The target is an IS110-like transposase N-terminal domain-containing protein from Actinomycetes.

Target sequence: MIIIGIDPHKSSHTAVAVDAAGHKVGQRRFIVNSGTFGRLLHRCAQWPERRFAVEGASGLGRSLAQQLAATGEDVVDVPSTLSARARLLATGGDRKTDPADALHVAQVALLLTSASRGHLCRGW

Starting minibinder sequence: SIKARKIDILTEILEELIRMQGIPYSFFKEVIRLAKLGPDGVKEGKEFARKGKISEQVRTLSIIFLNLAEQLYNQ

Predicted structure:
């Protein structure tokens, strides 16, 4: 199982993939345009057992989360309050970057989906 | 220290998720204590979680937490 954490922004999305141990196995930034969704799925095709974790799926990430769910992908929302707290894991001299933010989204999603196993089958 | 603060933040995230899901805290109390001892404590915590008489959900959550704690110590 690969967790693909996505930190959405107005003009781009940053995606980081982690394994079940929480180690990064891939990253990519996508410029938002009409082809973005197709390129995201093409990049993720290497991981047949995957879950997408979208920060703020009711806000900035709503469109992306809806597209993923409509395609039949397994999608979970990472509440912004939890991801904001996880962002502090990079503080203390480390420079904040879009890949670091997306990594923390994926790490929170690992914890969240393990804690809420009975909720994994819910659609959005 | 910076690492101790990061372990505290990770612990707060775990505790919030456990609370939100209604998962009993009692097993995680020892996991958290061990994680705060440093890298050796994380290794001991993984063994504690592996051998525990607990659900696979609690075991998996404990191991993921300890793996993330290990990554923080290795920064």
């Amino acid at each position: 199982m690969i967790i693909i954490g996505i930190d959405p922004h107005k003009s781009s999305h940053t995606a980081v993939a982690v394994d079940a141990a929480g180690h990064k196995v891939g990253q990519r930034r996508f410029i938002v345009n009409s082809g973005t969704f197709g390129r995201l799925l093409h990049r993720c095709a290497q991981w047949p057992e995957r879950r997408f974790a979208v920060e703020g799926a009711s806000g900035l990430g709503r469109s992306l989360a809806q597209q993923l769910a409509a395609t039949g992908e397994d999608v979970v929302d990472v509440p912004s309050t939890l991801s904001a707290r996880a962002r502090l894991l990079a503080t203390g001299g480390d420079r904040k970057t879009d890949p670091a933010d997306a990594l923390h989204v994926a790490q929170v999603a690992l914890l969240l989906t393990s804690a809420s196993r009975g909720h994994l089958c819910r659609g959005w | 220290s910076i690492k101790a603060r990061k372990i505290d933040i990770l612990t707060e995230i775990l505790e919030e998720l456990i609370r939100m899901q209604g998962i009993p805290y009692s097993f995680f109390k020892e996991v958290i204590r061990l994680a705060k001892l440093g890298p050796d404590g994380v290794k001991e915590g993984k063994e504690f979680a592996r051998k525990g008489k607990i659900s696979e959900q609690v075991r998996t959550l404990s191991i993921i937490f300890l793996n993330l704690a290990e990554q923080l110590y290795n920064q």

Every structure and binding outcome here is predicted by computation; none has been measured.

Trial 1. What does L10K/E56D do to the starting binder? Leu10, in helix 1, only grazes target Leu89 and Leu111, while Glu56, in helix 4, has no consistent contact.

Result: Computed binding goes down, and the starting sequence remains the working design. The variant has no reliable predicted placement. A charge beside two target leucines is plausibly unwelcome, though the edits are not tested separately.

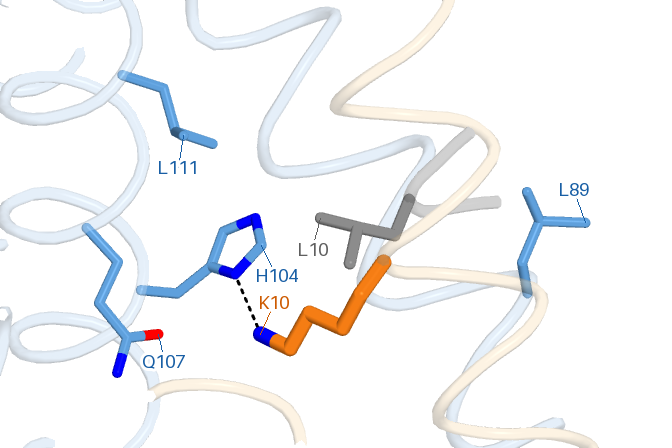
L10K near target Leu89 and Leu111, with the old side chain gray, the new one orange and target residues blue. Dashes in these pictures mark polar contacts in a single prediction; the text counts only contacts that most of the models share.

Trial 2. How does I13Q/Q57W fare? In binder helix 1, Ile13 rests against target Arg85 and Ala86. In helix 4, Gln57 hydrogen-bonds to the backbone of target Ala115 and touches Arg117.

Result: The pair lowers computed binding and is dropped. No dependable complex emerges, so the loss of either nonpolar packing or the backbone hydrogen bond is only a possible cause.

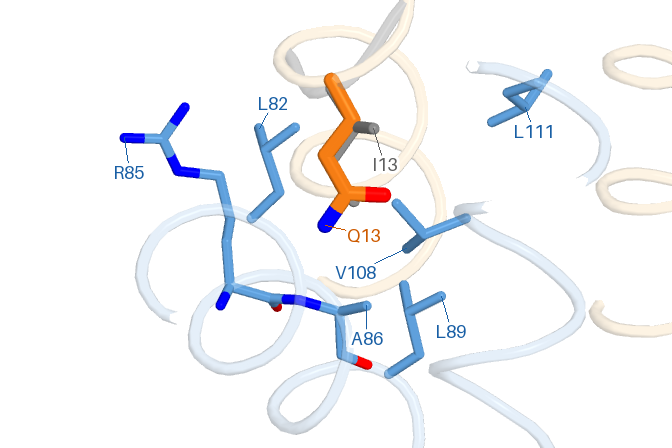
I13Q laid onto the earlier design's pose, near target Arg85 and Ala86.

Trial 3. What follows from L17F/I64R? Binder Leu17, in helix 1, contacts target Leu111 and Leu112. Binder Ile64, in helix 4, contacts target Leu110 and Leu111.

Result: Computed binding falls, leaving the working design unchanged. The new contacts cannot be assigned with confidence, but this run of target leucines may accommodate a bulky ring or a charged group poorly.

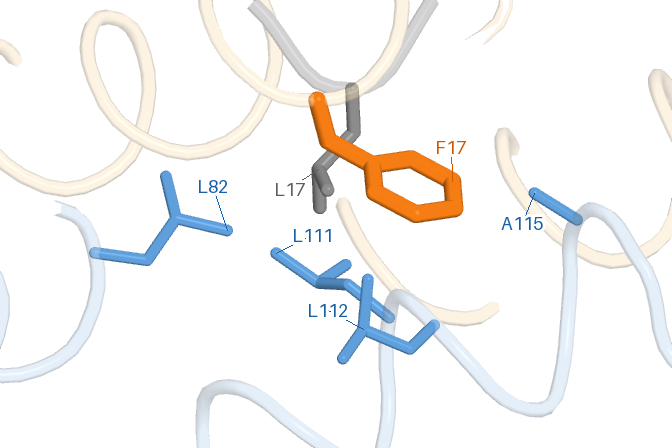
L17F beside target Leu82, Leu111 and Leu112.

Trial 4. What about L17Y/I64Y, which replaces the same two binder residues facing target Leu110, Leu111 and Leu112?

Result: Again computed binding goes down, and the edits are set aside. The binder's position is uncertain. Both pairs tried here enlarge the side chains, which suggests crowding at one or both sites.

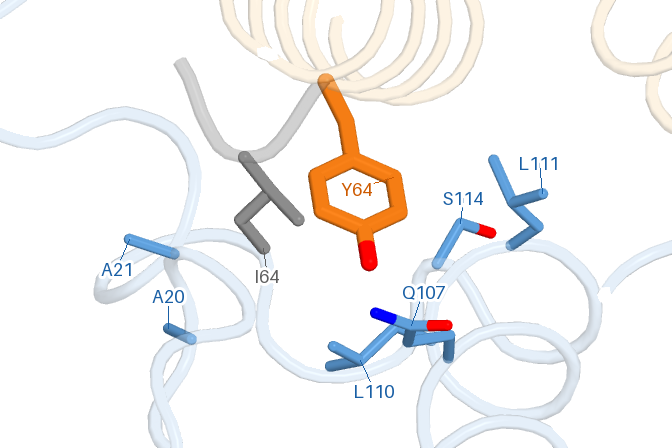
I64Y beside target Leu110, Leu111 and Ser114.

Trial 5. What happens with I2T/K6F, early in binder helix 1? Ile2 touches target Gly92. Lys6 lies against target Leu89 and hydrogen-bonds to the target backbone at Leu89 and Thr91.

Result: Computed binding declines, with no trustworthy arrangement of the complex, and neither edit is kept. Phenylalanine may be too bulky or nonpolar beside this backbone, or threonine may cover the target loop less well.

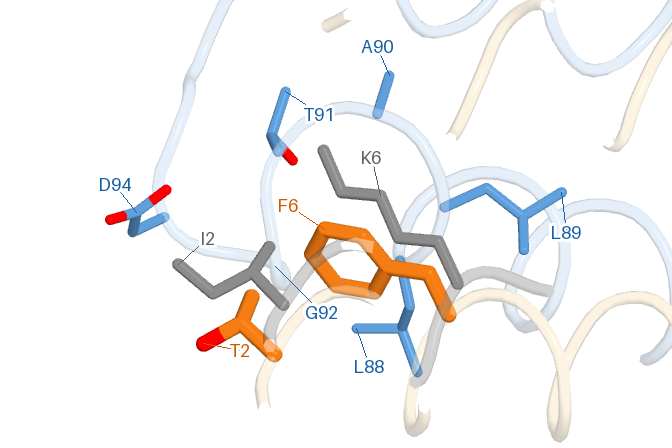
I2T/K6F near target Leu89, Thr91 and Gly92.

Trial 6. What is the effect of Q21V? Binder Gln21, late in helix 1, sits against target Ala115 and Ser116.

Result: Computed binding goes up, and Q21V enters the working design. Val21 touches the same residues, and its compact nonpolar surface may suit the alanine better than an amide does. Elsewhere, binder Glu12 gains a salt bridge to target Arg85, and binder Glu16 a hydrogen bond to target Thr81, which may also contribute.

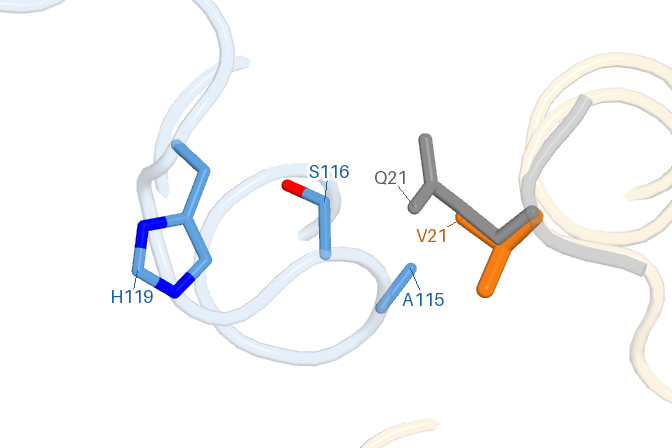
Q21V beside target Ala115, Ser116 and His119.

Trial 7. How does the working design respond to I13Y/N67M? Binder Ile13 now nestles among target Leu82, Arg85 and Val108. Binder Asn67, in helix 4, hydrogen-bonds to the backbone of target Ala21.

Result: Computed binding drops sharply, and the pair is discarded. The prediction settles on no reliable binding mode. Tyrosine may overfill the space around position 13, and methionine cannot reproduce the amide's hydrogen bond; either could matter.

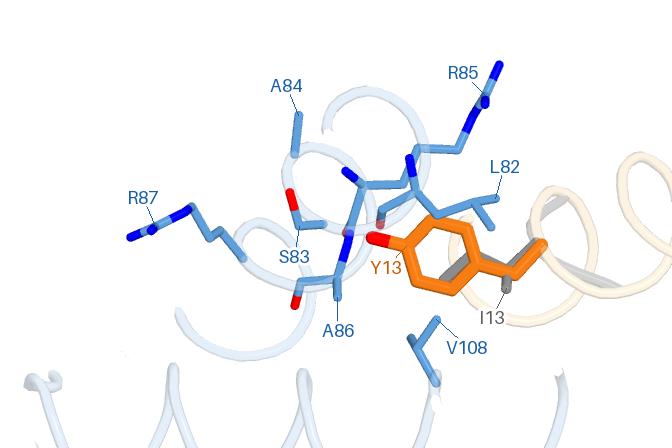
I13Y laid onto the earlier design's pose, near target Leu82, Arg85 and Val108.

Trial 8. What does I64T do? Binder Ile64 still leans on target Leu110 and Leu111.

Result: Computed binding holds about level, and the working design keeps isoleucine. Thr64 retains both leucine contacts and adds a hydrogen bond to target Ser114. Other contacts shift, with binder Glu16 losing its polar links to target Thr81 and Arg85. The gains and losses may offset each other, and a smaller branched residue appears tolerable here.

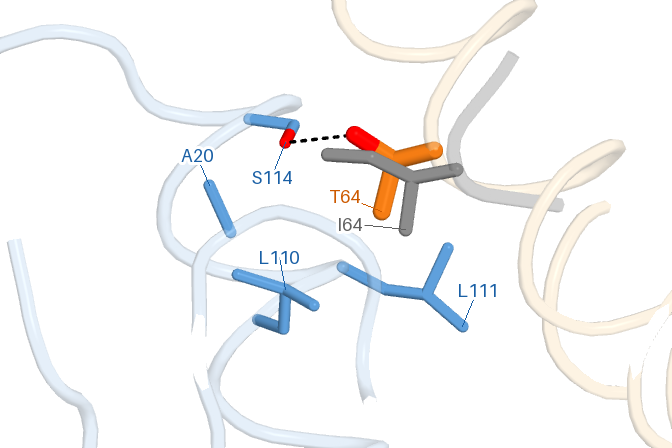
I64T beside target Leu110, Leu111 and Ser114.

Trial 9. What comes of E12Q/L68N? Binder Glu12, in helix 1, forms a salt bridge with target Arg85. Binder Leu68, in helix 4, fits against target Gln107 and Leu111.

Result: There is a large fall in computed binding, so neither edit stays. The variant cannot be placed reliably. One edit removes a charge pairing and the other a hydrophobic side chain, and their likely costs cannot be separated.

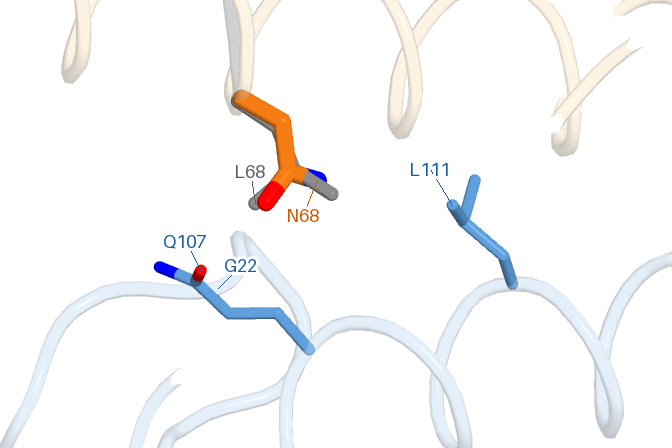
L68N laid onto the earlier design's pose, near target Gln107 and Leu111.

Trial 10. How does L17V fare? In the working design, Leu17 meets target Leu82, Leu111 and Leu112.

Result: Computed binding rises greatly, and L17V joins Q21V in the working design. Val17 still touches target Leu111 and Leu112, but no contact is gained, so the contacts alone do not explain the rise. A smaller side chain may let the helix seat more comfortably, consistent with the declines in the pairs containing phenylalanine or tyrosine here.

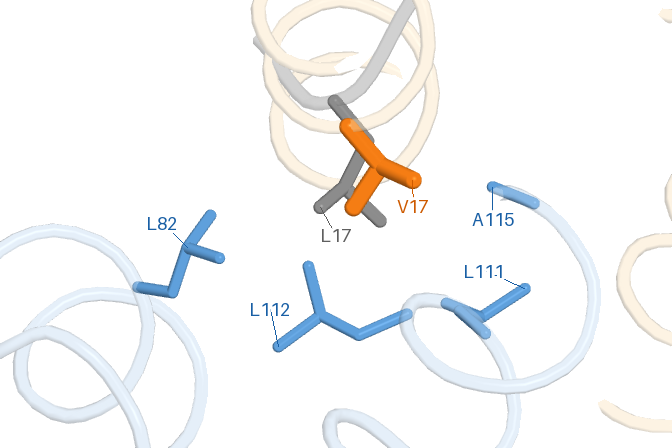
L17V among target Leu82, Leu111 and Leu112.

Trial 11. What happens with L68Q alone? Binder Leu68 continues to touch target Gln107 and Leu111.

Result: Computed binding goes far down, and leucine stays. Gln68 keeps both neighbours and even hydrogen-bonds to the backbone of target Gln107. The likely lesson is that a new hydrogen bond need not repay the cost of taking an amide out of water and placing it against a leucine.

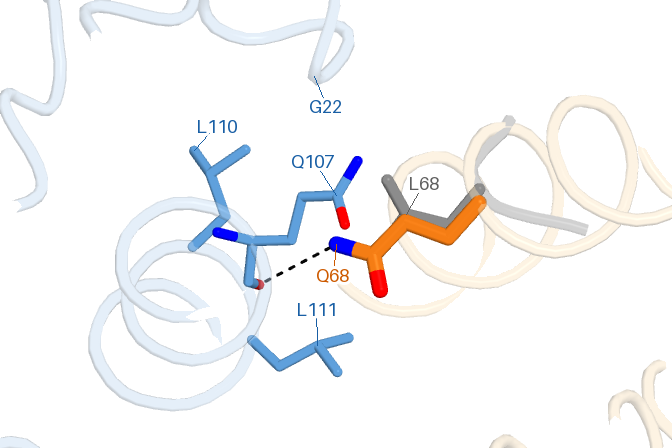
L68Q beside target Gln107 and Leu111.

Trial 12. What does V21M/L68Y change? Binder Val21 now contacts target Ala115, and binder Leu68 contacts target Gln107 and Leu111.

Result: The pair sends computed binding steeply down and is not kept. Met21 reaches target Ala115 and Ser116. Tyr68 keeps leucine's neighbours, adds target Leu89, and hydrogen-bonds to target His104 and Gln107. These added contacts do not account for the decline. A large polar ring at 68 or a flexible chain at 21 might carry a cost.

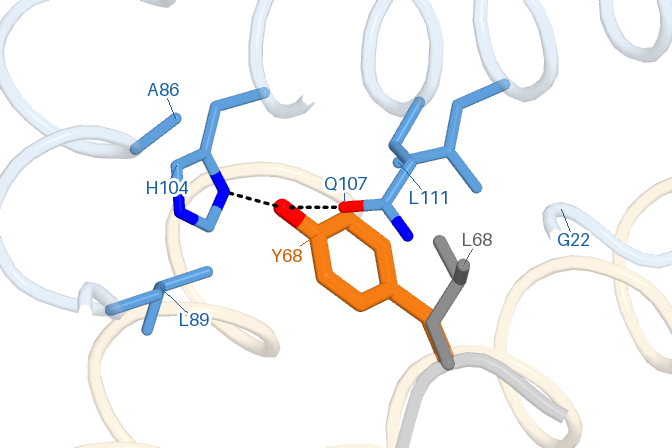
L68Y among target Leu89, His104, Gln107 and Leu111.

Trial 13. What is the effect of E16G? Binder Glu16, within helix 1, lies against target Leu82.

Result: Computed binding falls a long way, so glutamate remains. Gly16 scarcely reaches target Leu82, although binder Met20 picks up a contact with target Pro79. Glycine removes the side chain that covered the leucine and also tends to destabilize helices, and both effects could contribute.

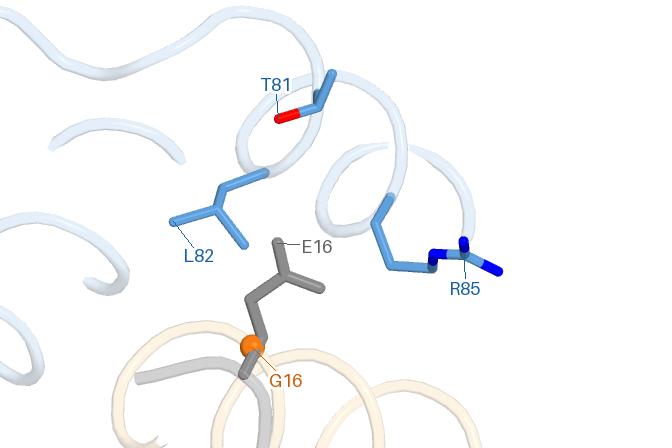
E16G near target Thr81, Leu82 and Arg85.

Trial 14. What follows from K6N? Binder Lys6 touches target Leu89 and hydrogen-bonds to the target backbone at Leu89 and Thr91.

Result: Computed binding is essentially unchanged, and the working design retains lysine. Asn6 touches target Leu89 and Ala90 and hydrogen-bonds to the latter's backbone. This suggests that another polar side chain can serve here without a positive charge.

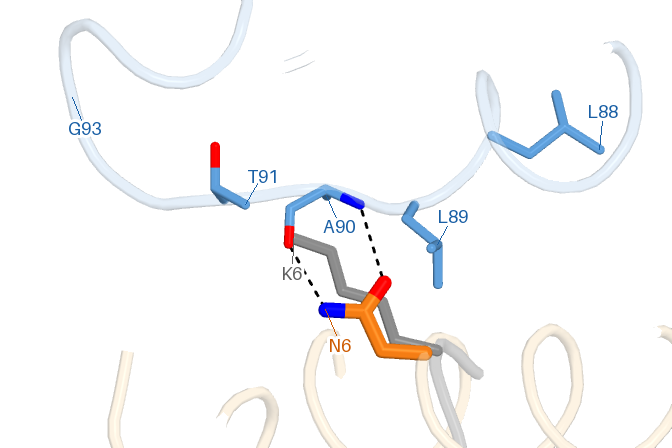
K6N beside target Leu89, Ala90 and Thr91.

Trial 15. How does Q71N fare? Binder Gln71, in helix 4, rests against target His23 and hydrogen-bonds to target Gln107 and the backbone of target Gly22.

Result: Computed binding goes down sharply, and the edit is dropped. Asn71 instead hydrogen-bonds to target His23 and the backbone of target Ala21, while binder Asn67 loses its own bond to that backbone. The shorter side chain may lack the reach to lie along the histidine, and may compete with its neighbour.

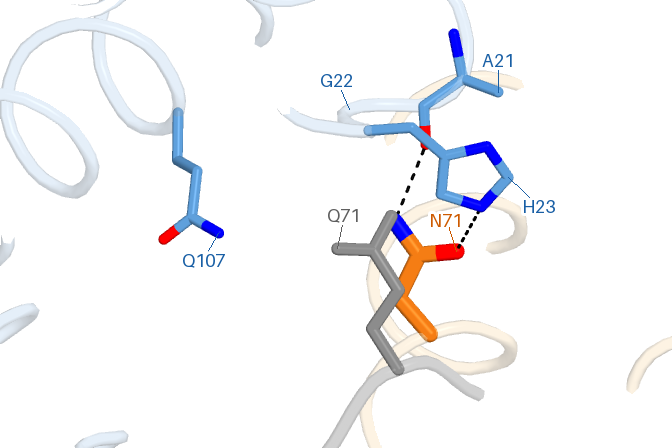
Q71N near target Ala21, Gly22, His23 and Gln107.

Trial 16. What comes of V21F/L72K? Binder Val21 touches target Ala115, and binder Leu72, late in helix 4, touches target Leu89.

Result: Computed binding climbs, and both edits enter the working design. Phe21 covers target Ala115 and Ser116. Lys72 keeps the contact with target Leu89 and adds a hydrogen bond to His104, while binder Met20 now reaches target Leu112. The broad ring may help, as may lysine's combination of a hydrocarbon stem and polar tip, but neither edit is isolated.

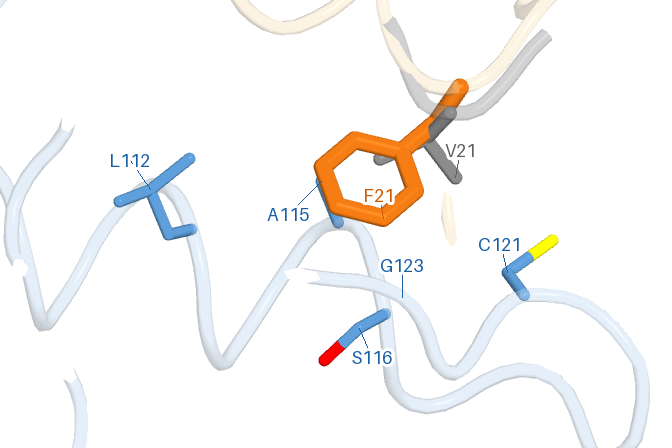
V21F near target Leu112, Ala115 and Ser116.

Trial 17. What does T60S/Q71M do in binder helix 4? Thr60 only brushes target Ser114. Gln71 still contacts target His23 and hydrogen-bonds to target Gln107 and the Gly22 backbone.

Result: The pair raises computed binding and is carried forward. Ser60 hydrogen-bonds to target Ser114, and Met71 lies along target Gly22 and His23 without glutamine's hydrogen bonds. Either edit could be responsible. Taken with Q71N, this suggests that reach matters more than an amide at position 71.

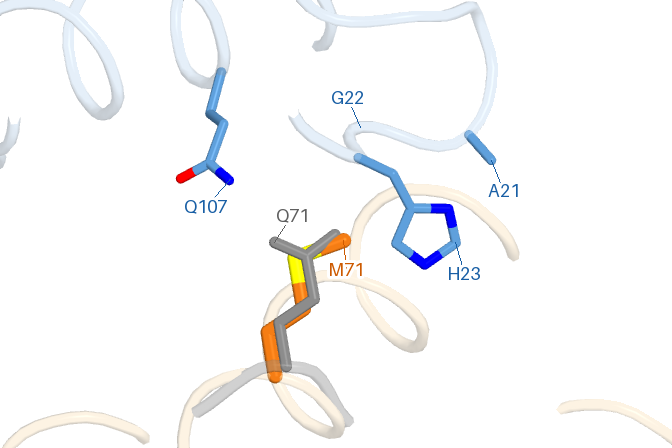
Q71M beside target Gly22, His23 and Gln107.

Trial 18. What happens with F21M/N67I? Binder Phe21 now spans target Ala115, Ser116 and His119, and binder Asn67 hydrogen-bonds to the backbone of target Ala21.

Result: Computed binding drops heavily, and the working design stands. Met21 touches only target Ala115, and Ile67 meets target Ala21 without the hydrogen bond. Binder Ser60 also loses its bond to target Ser114. Reduced coverage at 21, the lost polar contacts, or both may explain the fall.

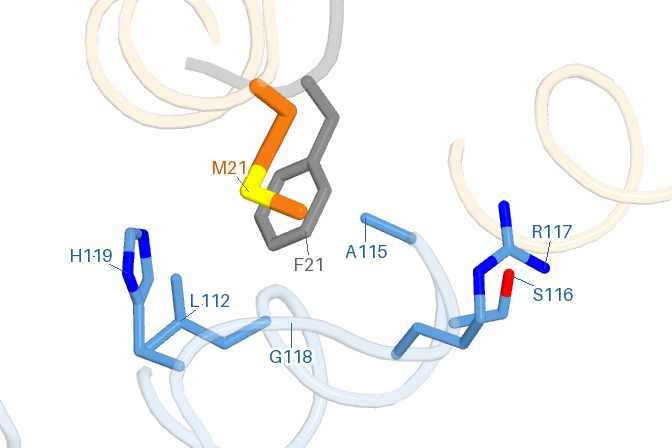
F21M near target Ala115, Ser116 and His119.

The best design overall is the one from trial 17, which differs from the start by L17V/Q21F/T60S/Q71M/L72K. Its computed binding is far higher than the starting design's, and its interface is predicted with confidence.

Final sequence: SIKARKIDILTEILEEVIRMFGIPYSFFKEVIRLAKLGPDGVKEGKEFARKGKISEQVRSLSIIFLNLAEMKYNQ

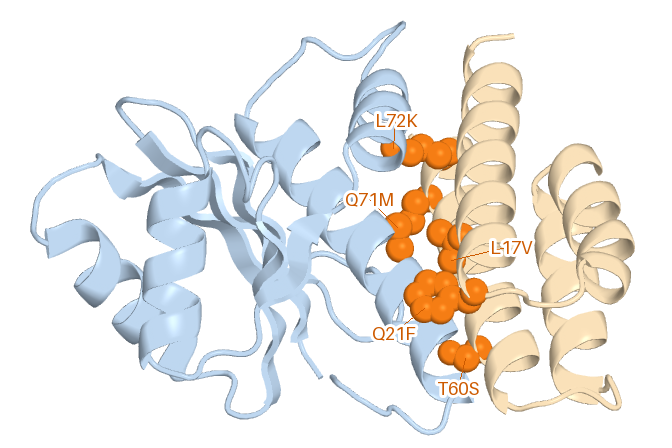
The whole final complex, with the target pale blue, the binder pale orange and the side chains that differ from the start as orange spheres.

For this target, the predictions favor a binder whose helices 1 and 4 cover a leucine-rich surface, including target Leu82, Leu89 and Leu110 to Leu112, with nonpolar side chains of modest size. Single edits give the clearest guidance on the binder: valine over leucine at 17, leucine over glutamine at 68, glutamate over glycine at 16, and a longer side chain than asparagine at 71. Paired edits also support isoleucine at 13, while position 64 accepts isoleucine or threonine.

Around that core, the predictions favor valine or phenylalanine at binder position 21, facing target Ala115, and a hydrogen-bonding residue such as lysine or asparagine at 6. The best design keeps Glu12 paired with target Arg85, and binder Gln57 and Asn67 bonded to the target backbone. Its Ser60 and Lys72 hydrogen-bond to target Ser114 and His104, and its Met71 covers target His23, although these choices and Phe21 were tested only in pairs.

The predictions argue against glycine at binder position 16, polar replacements at 68 and shortening at 71. More tentatively, they disfavor bulky residues at 6, 13, 17 and 64, lysine at 10, and methionine at 21. Extra hydrogen bonds do not by themselves raise computed binding; the side chain's size and polarity also appear to need to match the surface it meets.